# Mutating a nanobody against an Oppiella nova short-chain dehydrogenase

Target, a short-chain dehydrogenase from Oppiella nova: MYSMSKTALDMFTKCVALELGPKGIRANVVNPGPVKTEFIEIYRNVTKAKSDELYEEGAKRCPIGRVGEPLDVSKAVLYLTSDDASFVTGSNFVVDGGAQYV

Starting nanobody, numbered sequentially along the chain: QVQLVESGGGLVQAGGTLKLSCAASGSDDLPAEMAWYRQAPGKQRELVASIIFDILLLYADSVKGRFTISKDNAENTLYLRMNSLKPEDTAVYYCKAVYPEDDEFVHYWGQGTQVTVSS

A model of the two together, with the target as the first chain:
Amino acid sequence: MYSMSKTALDMFTKCVALELGPKGIRANVVNPGPVKTEFIEIYRNVTKAKSDELYEEGAKRCPIGRVGEPLDVSKAVLYLTSDDASFVTGSNFVVDGGAQYV
Amino acid sequence: QVQLVESGGGLVQAGGTLKLSCAASGSDDLPAEMAWYRQAPGKQRELVASIIFDILLLYADSVKGRFTISKDNAENTLYLRMNSLKPEDTAVYYCKAVYPEDDEFVHYWGQGTQVTVSS
């Protein structure tokens, strides 16, 4: 599932971008932040009500004011694969609402 | 490969305050979870507080309102500020970090730091 560290994937992506750029091929990685799922209920054996409370409190800590949704990540993928991102290659595109800085 | 080193333990009177630190090294990745556990003499190790995915803060009921977990990702350091300490908080406190590695989550533990709260 996680077959490679994020740092290793980032470095691999940069190597691919350098090699394939002259052929018109771009390579980028999307680095998503927290998304609300059932994981916490299972991992920490807490009720859904407690999980909802944790995510609500967590959203307040997030600079954007909410946790991410799958659509937030999908939009980044769509942009990076589109012609609008034609000058973007080798990037580590963070989509985390600022969570890692809190 | 990941190493966790706790500090900040010691002897304090009931009602006092301590701040524990846990310095993480050996990985450039951010952990999926960092947590404090404790083990009192004759008892099983128990969760005290955890930060999951940087923003989900979970506390044991016995410490809620008195303890505050926090983390500095730039310094790769986990903290536990313990206020209003009670004799029942006496324990060895362990830092734990969980990293996603090789299609699984790998758990790393520190060696622990002793906290003793006198009445």

All structures described here, and all gains, losses and neutral effects, were computational estimates rather than measurements.

## Step 1. Positions 28 and 56

Tyrosine in place of Asp28 and phenylalanine in place of Leu56 on the binder: predicted binding fell relative to the parent, here the starting design. In CDR1, either residue at 28 rested against target Thr7. In CDR2, Phe56 kept the leucine's contacts with target Ile40, Leu54 and Tyr55 and also reached Pro34, Gly58 and Val67. The wider contact did not explain the loss, and neither mutation could be blamed alone. Both were dropped.

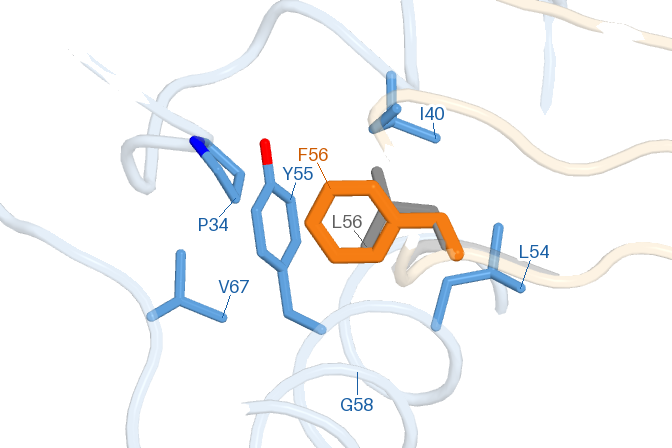
Phenylalanine in place of Leu56, with the old side chain gray, the new one orange, and target Pro34, Ile40, Leu54, Tyr55, Gly58 and Val67 blue. Here and below, any dashes link polar atoms that lie close in one sampled model; the text goes by what most predictions agree on, which may be fewer bonds.

## Step 2. Positions 29 and 50

According to the prediction, serine in place of Asp29 and phenylalanine in place of Ser50 made the binder far worse at holding the target. Asp29 in CDR1 had hydrogen-bonded to target Ser5 and Thr7 and leaned on Lys6, while Ser50 in CDR2 had grazed target Arg44. The variant could not be placed reliably. Lost hydrogen bonds or crowding near the arginine might have been responsible. The parent stayed.

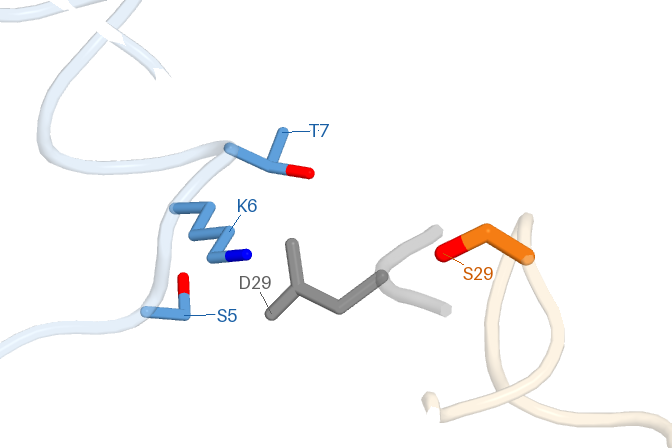
Serine in place of Asp29, overlaid on the parent's pose beside target Ser5, Lys6 and Thr7.

## Step 3. Position 54

Tyrosine in place of Asp54 was worth a look, because it improved predicted binding. The CDR2 aspartate had only skimmed target Ala99, Gln100 and Val102, whereas the tyrosine settled against Ala99 and Gln100. An aromatic ring probably covered this uncharged patch better than a short carboxylate, which is costly to remove from water. This variant became the parent.

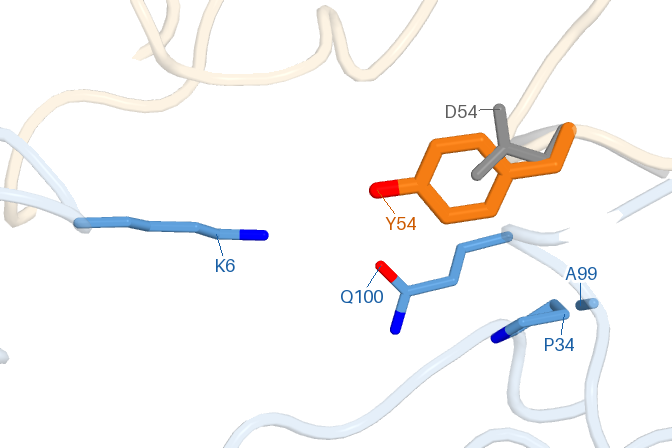
Tyrosine in place of Asp54, with target Lys6, Pro34, Ala99 and Gln100.

## Step 4. Position 33

With glutamine in place of Glu33, the binder was expected to bind far less avidly. This CDR1 glutamate had formed a salt bridge with target Arg44 and had both touched and hydrogen-bonded to Tyr43. No trustworthy arrangement emerged for the variant. Because glutamine retains the size but lacks the charge, the salt bridge was the likely critical loss. Glu33 was kept.

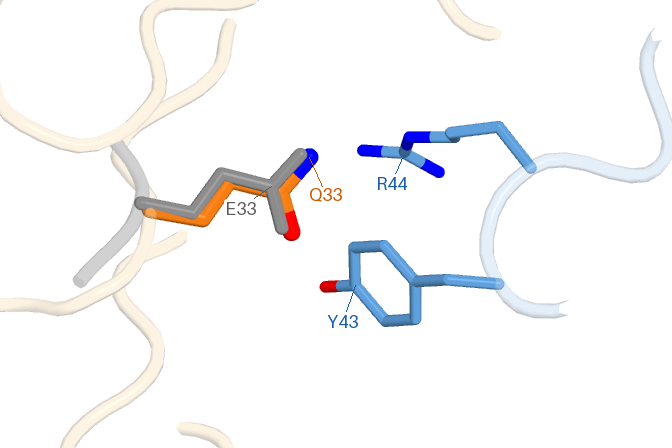
Glutamine in place of Glu33, overlaid on the parent's pose beside target Tyr43 and Arg44.

## Step 5. Positions 55 and 57

Valine in place of Ile55 and tyrosine in place of Leu57 in CDR2: computed binding rose relative to the parent. Val55 retained contacts with target Pro34, Gly58, Arg61 and Ala99, including a hydrogen bond from its backbone to Arg61, and added Cys62. Tyr57 lay against target Arg61 as the leucine had. Binder Lys71 also gained a hydrogen bond to the backbone of target Val102.

Valine may have fitted more snugly, or the ring may have suited arginine's flat, charged group, but the effects were not separated. Both mutations were carried forward.

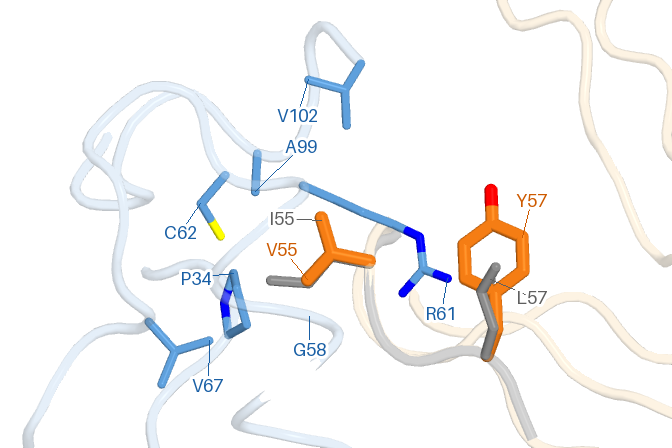
Valine in place of Ile55 and tyrosine in place of Leu57, with target residues including Pro34, Gly58, Arg61, Cys62 and Ala99.

## Step 6. Position 102

According to the prediction, isoleucine in place of Asp102 made the binder better at holding the target. This CDR3 position kept its backbone-to-backbone hydrogen bond with target Met4. It gave up a side-chain hydrogen bond to that residue's backbone and contact with target Ser3, and now nestled against Met4 and Leu9. Covering these nonpolar side chains plausibly outweighed the lost polar contact. The variant became the parent.

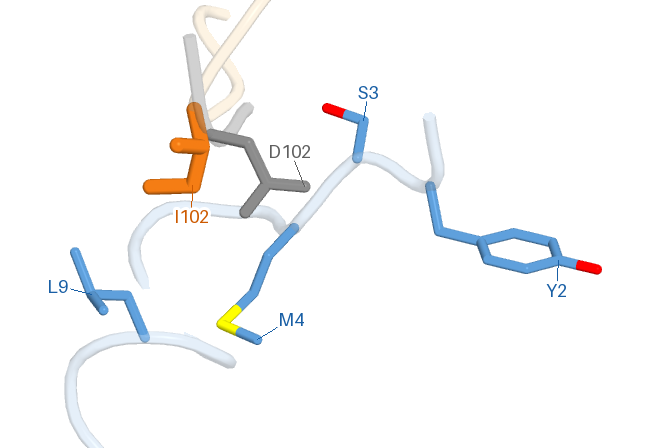
Isoleucine in place of Asp102, with target Tyr2, Ser3, Met4 and Leu9.

## Step 7. Positions 55 and 101

Isoleucine in place of Val55 and asparagine in place of Glu101 merited a look, because together they did not move predicted binding. Restoring Ile55 removed the contact with target Cys62. In CDR3, Asn101 preserved the hydrogen bond to target Ser3, while its packing shifted from Met4 and Ser5 to Ser3 and Met4. Valine thus seemed dispensable, although the mutations could have offset each other. Neither was kept.

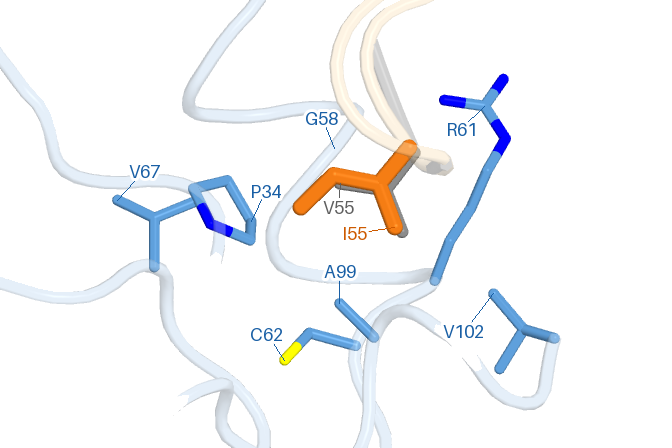
Isoleucine in place of Val55, with target residues including Pro34, Gly58, Arg61, Cys62 and Ala99.

## Step 8. Position 58

With phenylalanine in place of Leu58, the binder was predicted to bind much as before. The CDR2 ring added target Val46 to the leucine's contacts with Arg44 and Leu54. Meanwhile, target Arg44 exchanged a hydrogen bond with binder Tyr37 for one with binder Ser50. These changes apparently balanced, and Leu58 stayed.

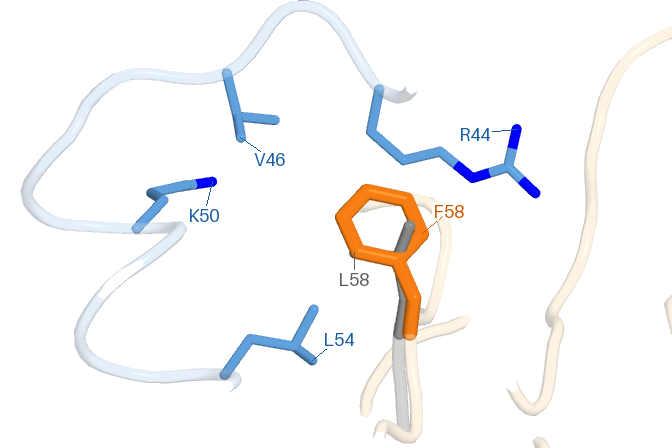
Phenylalanine in place of Leu58, with target Arg44, Val46, Lys50 and Leu54.

## Step 9. Position 100

Leucine in place of Pro100 in CDR3: modelled binding was flat against the parent. Proline had rested on target Lys6, which leucine only brushed, and binder Asp29 stopped packing against target Thr7. Neither packing contact appeared decisive. The mutation was set aside.

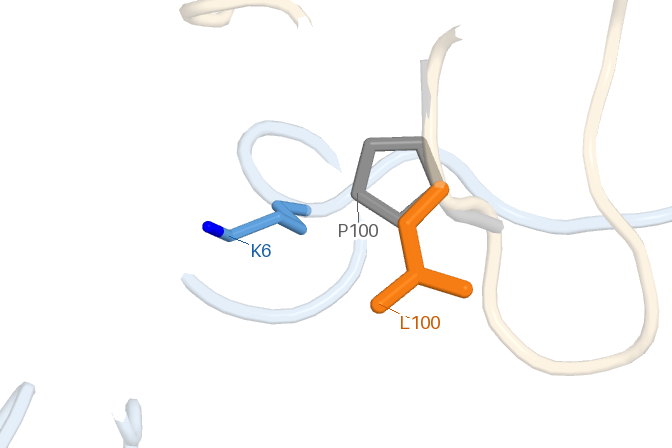
Leucine in place of Pro100, with target Lys6.

## Step 10. Position 105

According to the prediction, leucine in place of Phe105 left the binder no better or worse at holding the target. The CDR3 phenylalanine had made no consistent contact, and leucine scarcely reached target Tyr43. Binder Lys96 came near the likewise positive target Arg44, without an evident net cost. The parent was retained.

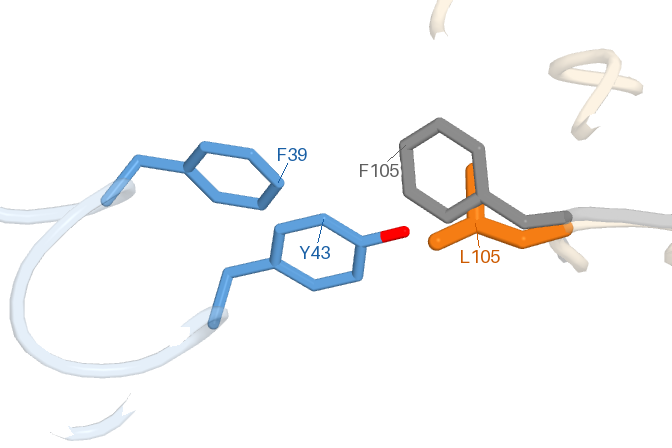
Leucine in place of Phe105, with target Phe39 and Tyr43.

## Step 11. Position 105

Tyrosine in place of Phe105 was worth noting, because it left computed binding about level. Neither ring engaged the target steadily, so the added hydroxyl presumably found no partner there. Binder Asp29 again lost its packing against target Thr7. Phe105 stayed.

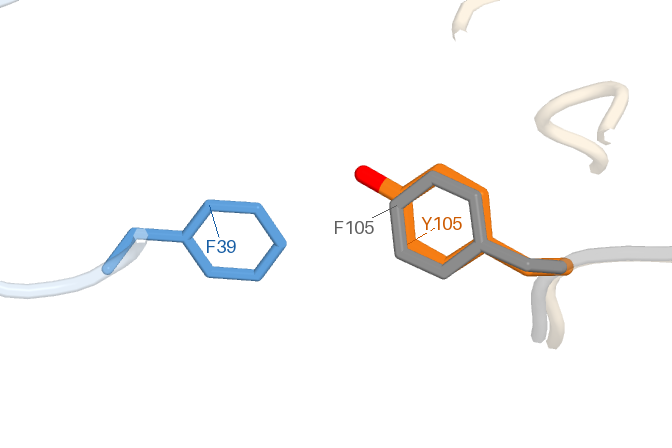
Tyrosine in place of Phe105, with target Phe39.

## Step 12. Position 103

With tyrosine in place of Asp103, the binder was expected to hold the target about as avidly as before. The CDR3 aspartate had touched target Met1 and Ser3 and hydrogen-bonded to the latter. In the variant, the backbones of binder Tyr103 and Ile102 bonded to that serine instead, perhaps compensating. The mutation was not adopted.

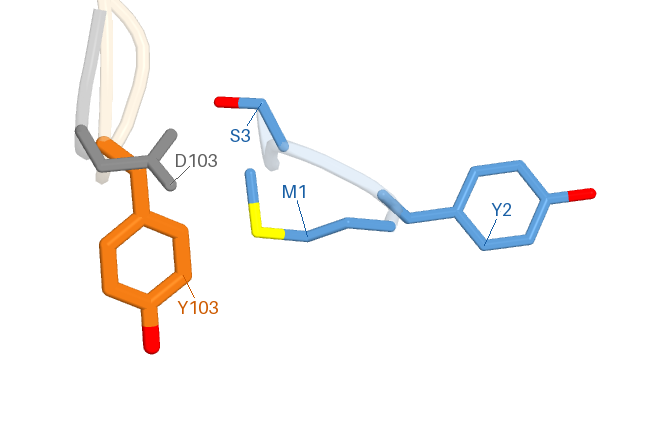
Tyrosine in place of Asp103, with target Met1, Tyr2 and Ser3.

## Step 13. Position 104

Threonine in place of Glu104 on the binder: predicted binding held level with the parent. Both residues made only glancing contact with target Ser3, suggesting that length and charge mattered little at this CDR3 position. Glu104 remained.

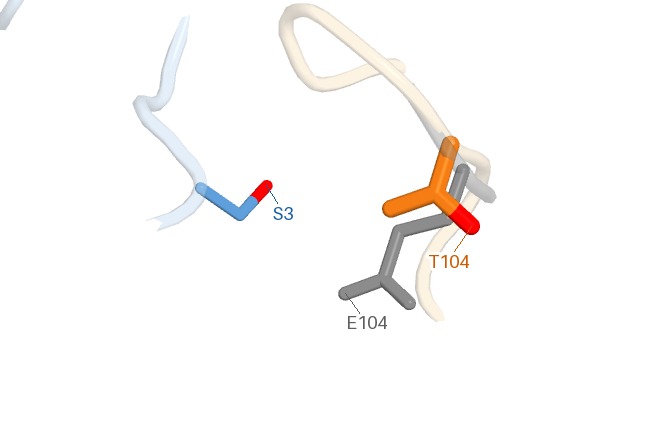
Threonine in place of Glu104, with target Ser3.

## Step 14. Position 28

In the prediction, serine in place of Asp28 made the binder neither better nor worse at holding the target. Serine formed a hydrogen bond with target Thr7, which the aspartate had hardly reached in this parent. Such a bond may gain little if it merely replaces one to water. The parent was unchanged.

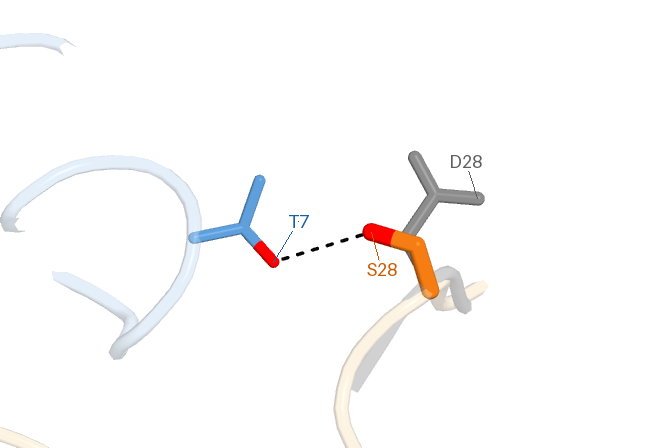
Serine in place of Asp28, with target Thr7.

## Step 15. Position 101

Tryptophan in place of Glu101 deserved a look, because it did not shift modelled binding. The ring spread over target Ser3, Met4 and Ser5 but lost the glutamate's hydrogen bond to Ser3. New hydrogen bonds from binder Asp29 to target Ser5 and from binder Glu104 to target Ser3 may have helped make up the difference. Glu101 was kept.

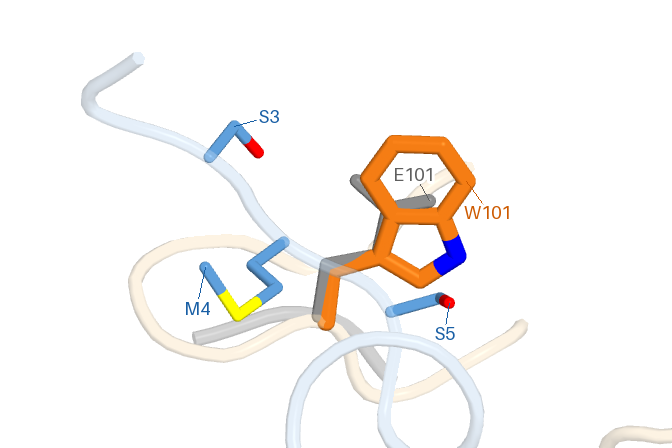
Tryptophan in place of Glu101, with target Ser3, Met4 and Ser5.

## Step 16. Positions 56 and 101

With tryptophan in place of Leu56 and arginine in place of Glu101, the binder was predicted to bind far less avidly. Leu56 had sat against target Ile40 and Tyr55, and Glu101 along target Ser3, Met4 and Ser5. The variant gave no dependable bound structure.

Position 101 had tolerated other residues, while both variants enlarging position 56 had lost ground, so crowding at 56 was a reasonable suspicion. However, neither ring was tested alone, and the new positive charge could also have hurt. Both mutations were dropped.

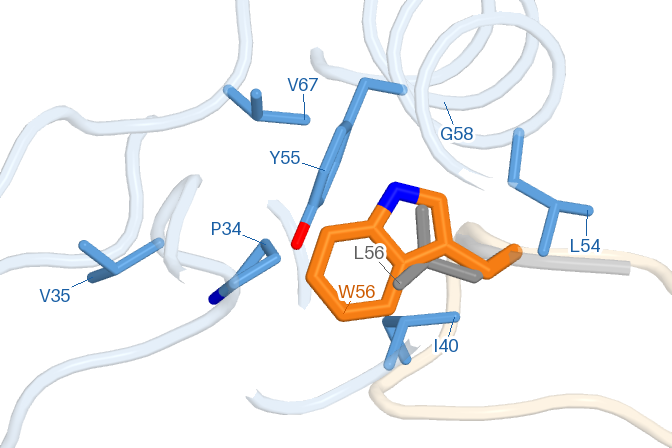
Tryptophan in place of Leu56, with target residues including Pro34, Ile40, Leu54 and Tyr55.

## The resulting design and what the predictions favored

The best design came from step 6. It carried tyrosine in place of Asp54, valine in place of Ile55, tyrosine in place of Leu57 and isoleucine in place of Asp102. Its predicted binding was far better than that of the starting nanobody, and its interface was modelled with moderate confidence.

Final sequence: QVQLVESGGGLVQAGGTLKLSCAASGSDDLPAEMAWYRQAPGKQRELVASIIFYVLYLYADSVKGRFTISKDNAENTLYLRMNSLKPEDTAVYYCKAVYPEIDEFVHYWGQGTQVTVSS

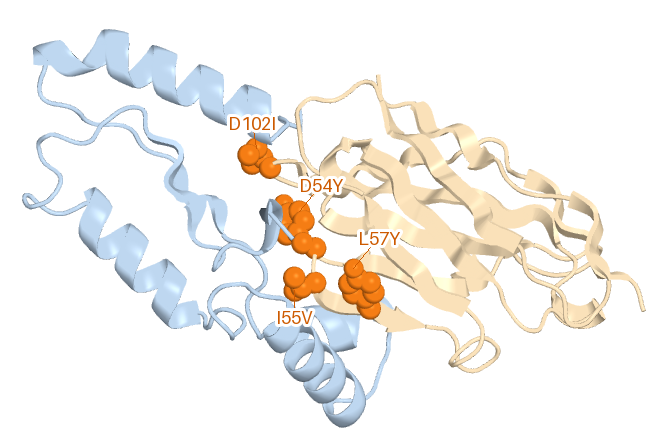
The whole final complex, with the target pale blue, the binder pale orange and the side chains that differ from the start as orange spheres.

The predictions favored a negative charge at binder position 33, facing target Tyr43 and Arg44, with framework Tyr37 and Leu47 also meeting the arginine. They favored a largely hydrophobic CDR2, with an aromatic ring at 54 against target Ala99 and Gln100, a compact branched residue at 55 combined with tyrosine at 57 around target Arg61, and leucine at 56. In CDR3, they preferred a nonpolar side chain at 102 against target Met4 and Leu9, with the backbone hydrogen bond intact.

Binder positions 28, 58, 100, 101 and 103 to 105 each tolerated some change without benefit, even where contacts were added. The clearest thing to avoid was neutralizing Glu33. On the weaker evidence of paired mutations, the predictions also favored keeping Asp29 and avoiding bulky rings at 50 and 56.